Side-chain swaps in a minibinder against a YdhG-like protein

The target is the YdhG-like domain-containing protein of Acetobacterium bakii.

Target sequence: MDKKAIKFESIDEYINQFPNEIQEKLTQLRETIQSAAPQAQEKISYQMPTFYFHGNLVHFAAYKNHIGFYPTPAGIEKFHKQLTAYKHAKGSIQFPMDEPLPLDLIAEMVRARIVENERKASYKKNKE

Starting binder sequence: GAARSRRAEEILYLLLQTAEDDDDDDVEYVVFNYLLDAARDGEISSREAREIFRLFIRYRRRRR

Computed backbone of the complex, before any changes:
């Protein structure tokens, strides 16, 4: 007897739950992040796809009408001019499900997150 | 307060079940923004999002 998955163990499992067109969009997003952060590890945190590199890097999730992208408050603030076309808050951006993803912007945000996580890791090491 | 919807109860349950990664300084912002997005999409109300966040924070801090 198959139980409905309540807990996902991989990004593949997360993506597989959706219709094909949403899977394609999530796969585009995943591959863009992988290319921007080739050293990051994939995991699931709080039932969301997560990329990890010296700490959580970015998360994303699919909702009824949008994809939520969570690059941290600092990542949002740094790119606020490029995000005027999207609904966003301190730590989240909504990409409409019926529009193409801004893949180049997403890659820039991920790369900025890498730099920030490396800087924080270096700072913690020097304080010890 | 107001009774939570079935969707809100499901989200709370999953968040509490998976709150095992508690060493990351950014966990609370991630959960906050996840709930905010769910409210913006209409899956839960803004009131429910705030209540779930408070319960999550209380739960997490009791473990620390």
């Amino acid at each position: 007897m198959d139980k409905k998955a309540i807990k996902f163990e991989s990004i593949d499992e997360y993506i597989n739950q959706f219709p094909n067109e949403i899977q394609e969009k999530l796969t585009q997003l995943r591959e863009t992040i992988q290319s921007a952060a080739p050293q990051a590890q994939e995991k699931i945190s709080y039932q969301m796809p997560t990329f990890y590199f010296h700490g959580n890097l970015v998360h994303f999730a699919a909702y009824k009408n949008h994809i939520g992208f969570y690059p941290t408050p600092a990542g949002i603030e740094k790119f606020h001019k490029q995000l005027t076309a999207y609904k966003h808050a301190k730590g989240s951006i909504q990409f409409p499900m019926d529009e193409p993803l801004p893949l180049d912007l997403i890659a820039e945000m991920v790369r900025a997150r890498i730099v920030e996580n490396e800087r924080k890791a270096s700072y913690k090491k020097n304080k010890e | 307060g107001a009774a939570r919807s079935r969707r809100a109860e499901e989200i709370l349950y999953l968040l509490l079940q998976t709150a095992e990664d508690d060493d990351d300084d950014d966990v609370e912002y991630v959960v906050f923004n996840y709930l905010l997005d769910a409210a913006r999409d209409g899956e839960i109300s803004s009131r429910e999002a705030r209540e779930i966040f408070r319960l999550f924070i209380r739960y997490r801090r009791r473990r620390r």

All structures and binding outcomes here are computed predictions, not measurements.

Mutant 1. Where does E20W+Y29W stand relative to the starting binder? These swaps lie in the binder's first and second helices, and neither old residue has known contacts, since the starting binder cannot be reliably placed on the target. Result: Level with it in predicted binding. Two large aromatic rings leave the placement uncertain, and the starting sequence remains the working design.

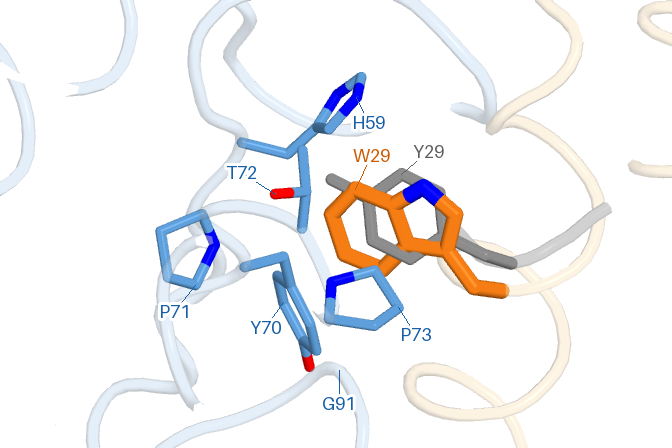
Y29W near target Y70, T72 and P73, with the old side chain gray, the new one orange and target residues blue. Each close-up shows one of several predicted models, with close polar atoms joined by dashes; the discussion ignores those that don't recur across predictions.

Mutant 2. How would D26Y+D37A change the interaction with the target? Both aspartates are in the binder's second helix, with no established partners. Result: It likely wouldn't change it, according to the prediction. Removing two negative charges yields no dependable binding mode, so the swaps are dropped.

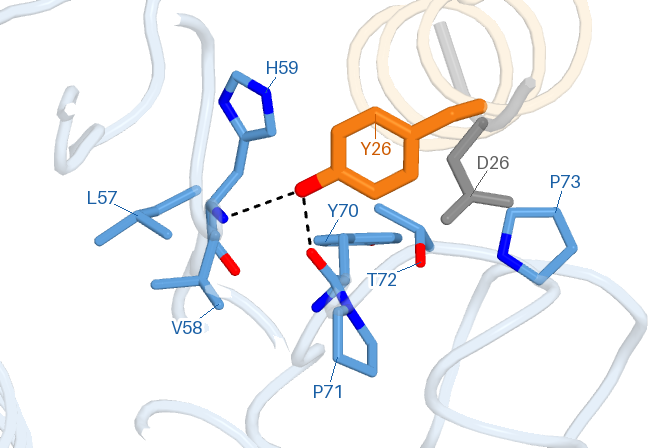
D26Y near target H59, Y70 and T72, with the old binder laid onto the new pose.

Mutant 3. What's the binding verdict on L14Y+D21E? Both positions belong to the binder's first helix, whose contacts are unknown. Result: Indifferent, with no real change predicted. The added ring and longer acid leave no trustworthy contacts to interpret, and neither is kept.

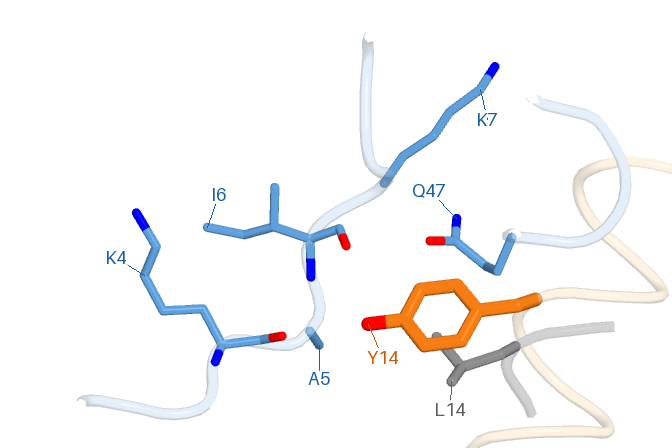
L14Y beside target I6, K7 and Q47.

Mutant 4. Where does N33E+D37M stand against the working design? The old residues, still without known partners, are a turn apart on the binder's second helix. Result: Ahead in predicted binding, and both swaps are kept. The binder now has a credible placement. Its E33 lies against target Y63 and Y70 and hydrogen-bonds to H66, Y70 and Q94, while its M37 rests on target Y63 and H66. A longer hydrogen-bond acceptor beside a flexible nonpolar chain plausibly suits this aromatic but polar patch, though the two contributions cannot be separated.

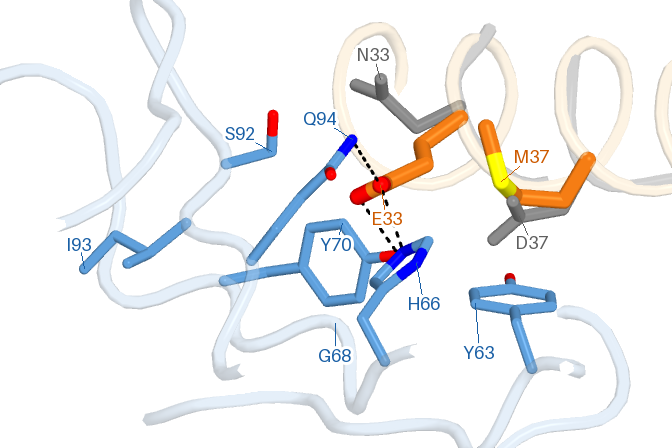
N33E+D37M near target Y63, H66, Y70 and Q94, with the old binder laid onto the new pose.

Mutant 5. How would D26N+E33L change the interaction? Binder D26 touches target T72 and P73, and binder E33 bonds to target H66, Y70 and Q94. Result: It is predicted to weaken it, and the working design stays. The placement becomes uncertain again. Leucine's side chain cannot form hydrogen bonds, which is a likely cost, but the lost charge at 26 may matter too.

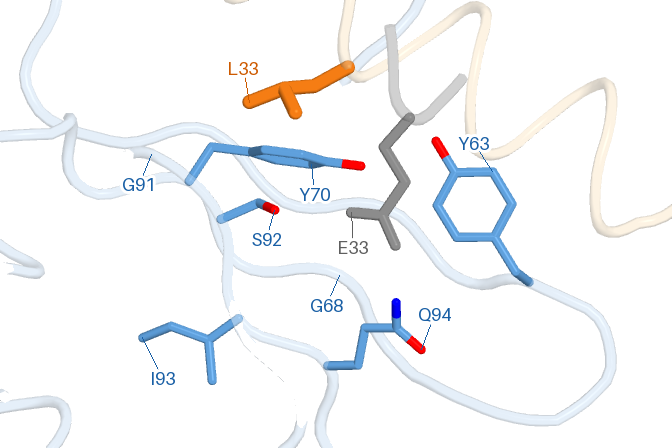
E33L near target Y63, Y70 and Q94.

Mutant 6. What's the verdict on T18S+Y34F+E43Q? Binder T18, in the first helix, touches target Y46; binder Y34, in the second, touches target M48; and the binder's loop residue E43 has no steady partner. Result: Favorable, with stronger binding predicted, and all three are carried forward. Binder S18 nestles against target S45 and Y46 and hydrogen-bonds to the Y46 backbone. Binder F34 meets target Q47, and Q43 grazes target K3, K4 and I6. Target Y46 gains binder V30 but loses D22 and F56, and binder D24 releases target N56. The smaller serine may approach the backbone more easily, although no swap is tested alone.

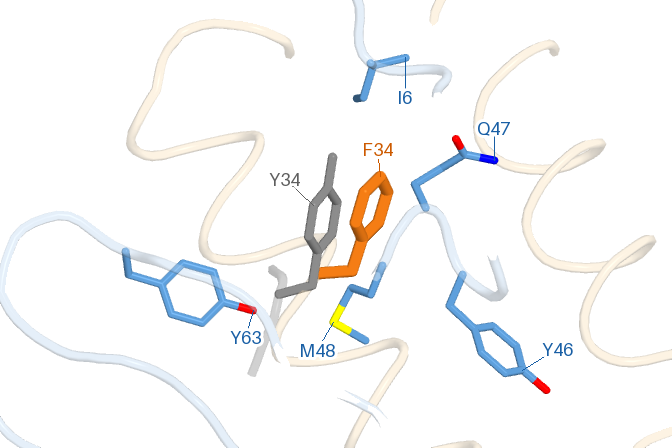
Y34F near target Y46, Q47 and M48.

Mutant 7. Where does S18A+D26L stand against the working design? Binder S18 bonds to the backbone of target Y46, and binder D26 sits against target T72 and P73. Result: Far behind in predicted binding, so both are discarded. No reliable placement survives. Stripping polar groups from two separate contact sites may be more than this interface can bear.

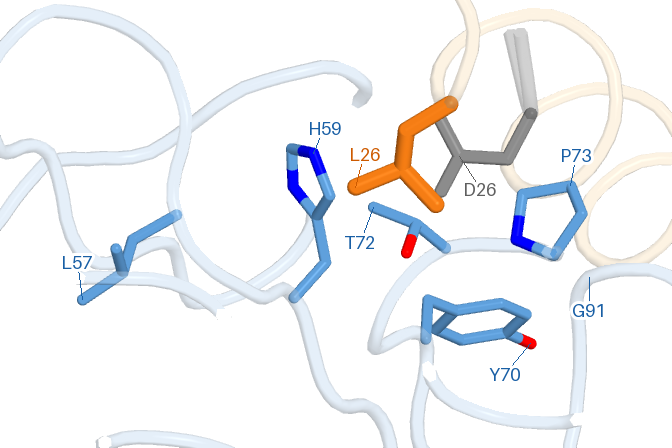
D26L near target H59, T72 and P73.

Mutant 8. How would D26I+E33K change the interaction? Binder D26 touches target T72 and P73, while binder E33 now lies against target Y70 and S92 and hydrogen-bonds to S92. Result: It would weaken it in the model, and neither is kept. Binder I26 retains both neighbors, but K33 touches only target Y70. Lysine cannot accept hydrogen bonds and may be unwelcome near target K90, though isoleucine could share the blame.

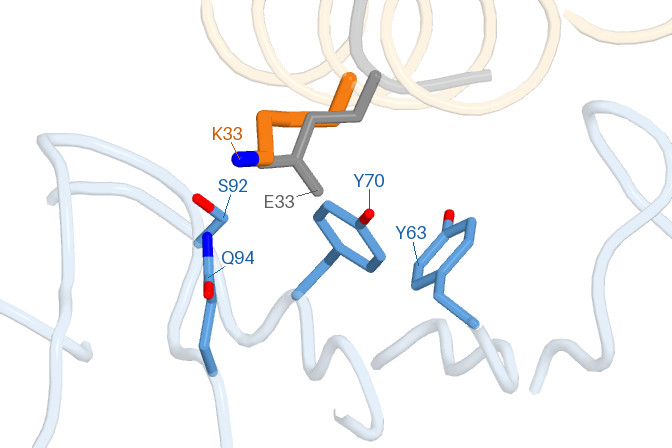
E33K near target Y70, S92 and Q94.

Mutant 9. What's the verdict on S18I+Q43E? Binder S18 fits against target S45 and Y46, and binder Q43 brushes target K3, K4 and I6. Result: Unfavorable, with much weaker binding predicted, and the working design stays. The binder can no longer be placed with confidence. Since E43 was present in an earlier well-placed design, suspicion falls on isoleucine, which adds branched bulk and removes a hydroxyl beside the target backbone.

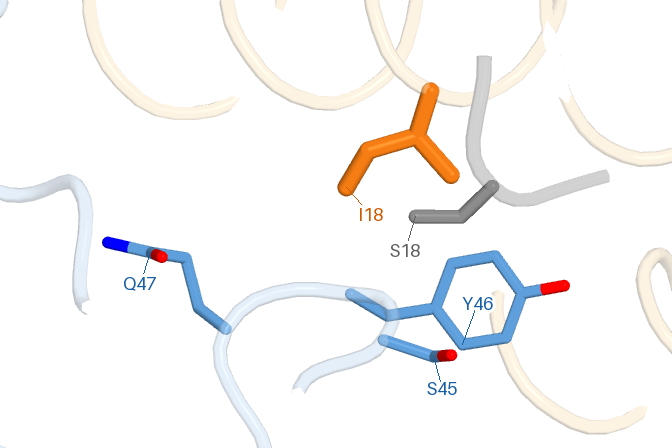
S18I beside target S45, Y46 and Q47.

Mutant 10. Where does S18T+D25F+F34Y stand against the working design? Binder S18 touches target S45 and Y46, D25 in the binder's second helix has no steady partner, and binder F34 touches target Q47. Result: Behind in predicted binding, so none is kept. Binder T18 bonds to target Y46 through backbone but no longer touches S45, and binder Y34 returns to target M48. Binder F25 reaches target N56, H59 and T72, yet the added contact brings no net gain. Undoing two swaps from mutant 6 may be responsible.

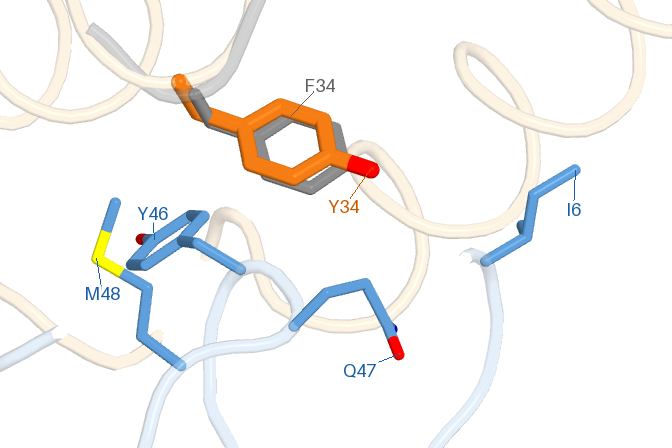
F34Y near target Y46, Q47 and M48.

Mutant 11. How would S18A+A19M change the interaction? Binder S18 bonds to the backbone of target Y46, while its neighbor A19 only skims that residue. Result: It is expected to weaken it, and both are dropped. Binder A18 still touches target Y46 but loses the hydrogen bond and the S45 contact, and M19 remains peripheral. Binder F56 replaces V30 against Y46. The missing hydroxyl is a plausible cause, and the steeper fall in mutant 7 suggests that D26L carried its own cost there.

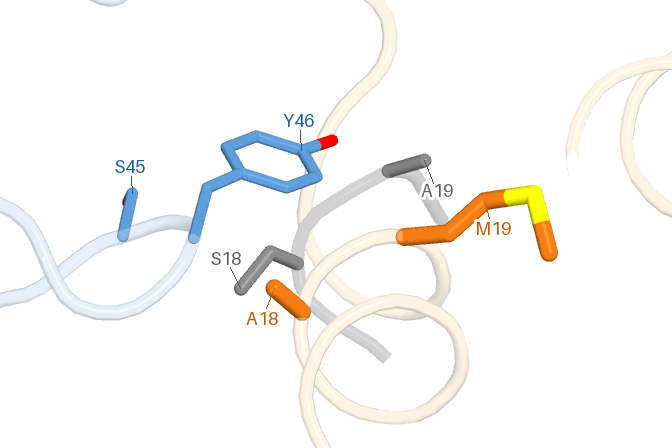
S18A+A19M beside target S45 and Y46.

Mutant 12. What's the verdict on E33Q+Q43K? Binder E33 touches target Y70 and bonds to S92, and binder Q43 lies loosely by target K3, K4 and I6. Result: Indifferent, with no real change predicted, so the working design stays. Binder Q33 keeps only target Y70, and K43 grazes target K4. Neither the negative charge at 33 nor its bond to S92 appears essential here, so losing that bond cannot by itself explain mutant 8.

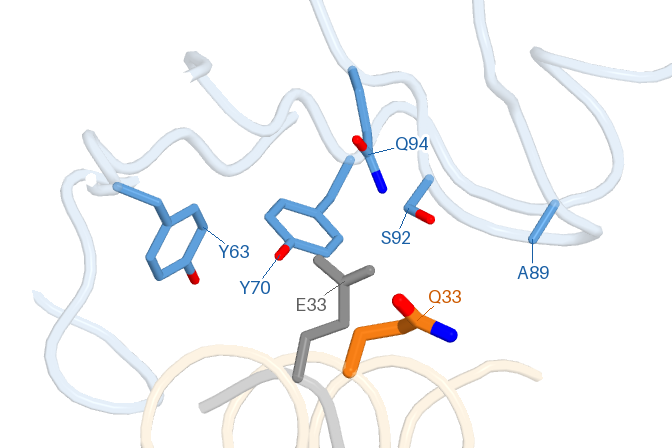
E33Q near target Y70, S92 and Q94.

Mutant 13. Where does F34Q+M37V stand against the working design? Binder F34 rests on target Q47, and binder M37 on target Y63. Result: Level in predicted binding, and neither is adopted. Binder Q34 touches target Y46 and M48 and bonds to the Y46 backbone, while V37 stays on target Y63. Binder D22 and F56 regain target Y46 and D24 regains N56, but binder S18 leaves target S45 and V30 leaves Y46. These gains and losses may simply cancel.

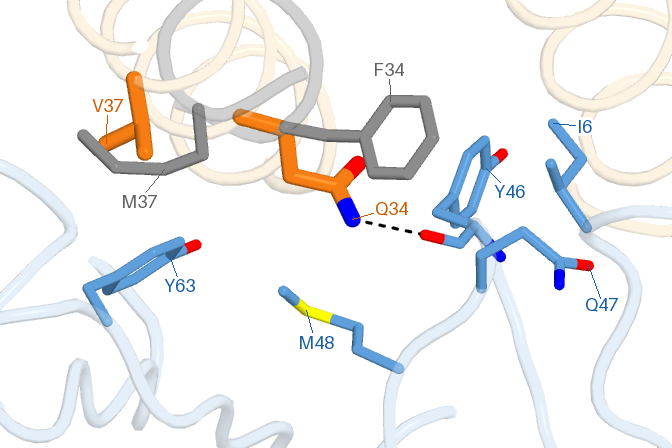
F34Q+M37V near target Y46, M48 and Y63.

Mutant 14. How would L15A+E33D change the interaction? L15, in the binder's first helix, leans on target Y46, and binder E33 touches target Y70 and S92. Result: The prediction is that it likely wouldn't change it, and the working design stays. Binder A15 scarcely reaches target Y46, while D33 hydrogen-bonds to both target Y70 and S92. The shorter acid seems an adequate acceptor and may offset the lost leucine contact.

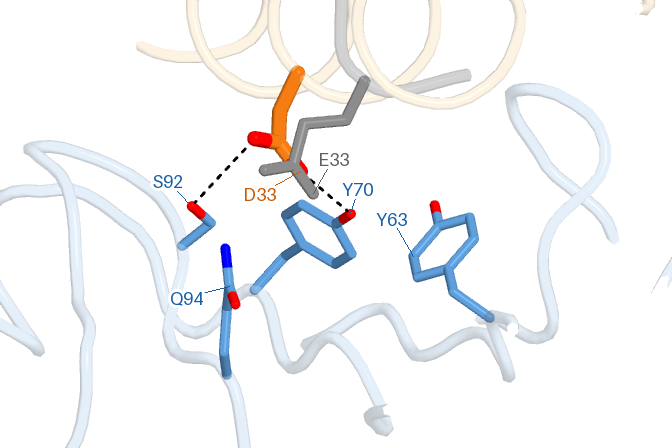
E33D near target Y70 and S92.

Mutant 15. What's the verdict on I11L+M37D? I11, in the binder's first helix, just reaches target I6, and binder M37 lies on target Y63. Result: Favorable, with stronger binding predicted, and both are kept. Binder L11 only brushes target I6 and Q47. D37, the binder's original residue, keeps target Y63 and adds a hydrogen bond to Y70. Binder E33 gains target G91 and D41 gains Y63, while binder V30 leaves target Y46 and Y70 and F34 leaves Q47. The new bond may explain the gain. The return to aspartate also suggests that E33, more than M37, drove mutant 4.

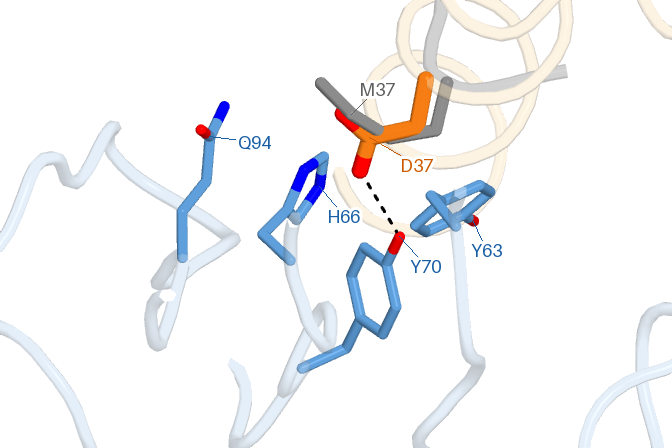
M37D near target Y63, H66, Y70 and Q94, with the old binder laid onto the new pose.

Mutant 16. Where does V27I+R40E stand against the working design? In the binder's second helix, V27 touches target Y46 and R40 grazes target Q94. Result: Ahead in predicted binding, and both are carried forward. Binder I27 stays on target Y46, and E40 hydrogen-bonds to target Q94. Binder V30 settles on target Y70 and T72, while E33 trades target Y70 for A89. Slightly more nonpolar bulk against the tyrosine and an acceptor for the glutamine amide could each help.

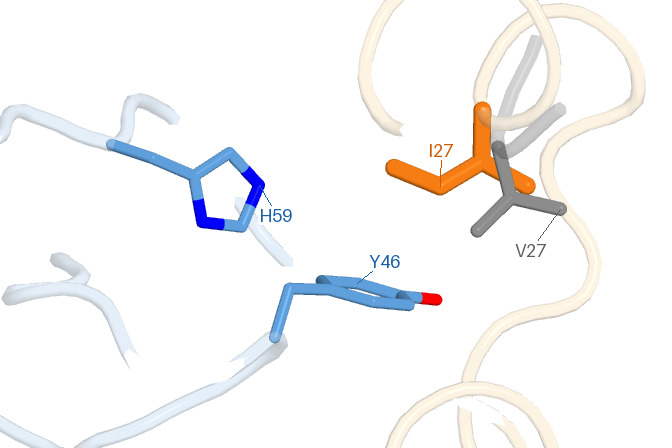
V27I beside target Y46 and H59.

Mutant 17. How would L14Y+A38L change the interaction? Binder L14 touches target K7 and Q47, and A38, in the binder's second helix, hardly reaches target Y63. Result: It is predicted to strengthen it, and both are kept. Binder Y14 adds target I6 to its contacts, and L38 now presses on target Y63. Both larger side chains probably bury more nonpolar surface. L14Y brought no apparent gain in mutant 3, so it may need an established interface, or L38 may supply the benefit.

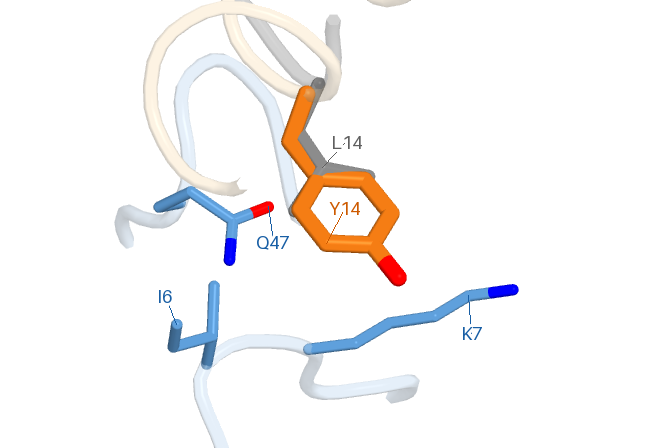
L14Y beside target I6, K7 and Q47.

Mutant 18. What's the verdict on E33N+D41T? Binder E33 now touches target A89, G91 and S92, bonding to the backbone of K90, G91 and S92 and to the S92 side chain. Binder D41, two turns further along, touches target Y63 and forms hydrogen bonds and a salt bridge with K64. Result: Unfavorable, with weaker binding predicted, so neither is kept. Binder N33 lies against target Y70 and S92 without those bonds, and T41 keeps only target Y63. Binder F34 leaves target Y70, while binder D24, D26 and V30 gain target N56, T72 and H59, respectively. Losing polar anchors at both positions probably outweighs these additions.

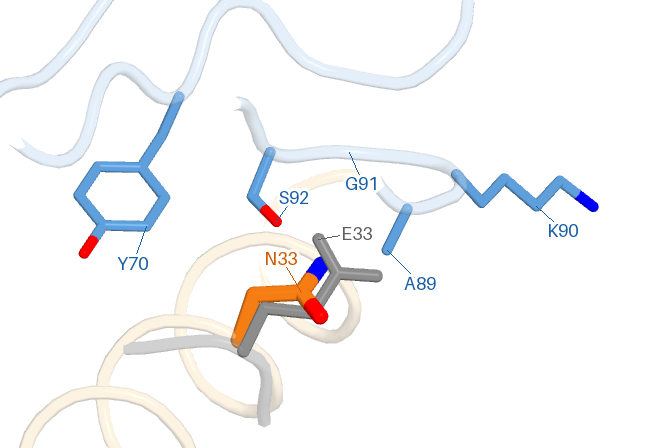
E33N near target Y70, K90, G91 and S92.

The best design is mutant 17, predicted to bind far better than the start and with a confidently modelled interface. It carries I11L+L14Y+T18S+V27I+N33E+Y34F+A38L+R40E+E43Q.

Final binder sequence: GAARSRRAEELLYYLLQSAEDDDDDDIEYVVFEFLLDLAEDGQISSREAREIFRLFIRYRRRRR

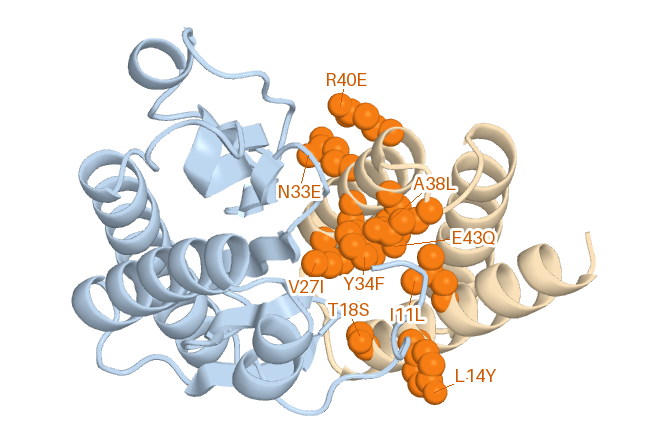
The whole final complex, with the target pale blue, the binder pale orange and side chains that differ from the start shown as orange spheres.

The predictions favor a binder that surrounds target Y46 with nonpolar side chains, here L15, I27, V31 and F56, supported by hydrogen bonds from binder S18 and D22. Binder Y14 covers target I6, K7 and Q47, binder V30 and F34 lie against target Y70, and binder L38 rests on target Y63.

They also favor a row of acids along the binder's second helix: E33 for the target's K90 to S92 loop, D37 for H66, Y70 and Q94, E40 for Q94, and D41 for K64. At binder position 33, aspartate and glutamine appear tolerated in an earlier working design, whereas mutants introducing leucine, lysine or asparagine fall behind. The predictions also argue against replacing binder S18, especially with a bulky nonpolar residue, and against removing the acid at 26 or 41. Because every swap comes with others, these preferences are inferences from combinations.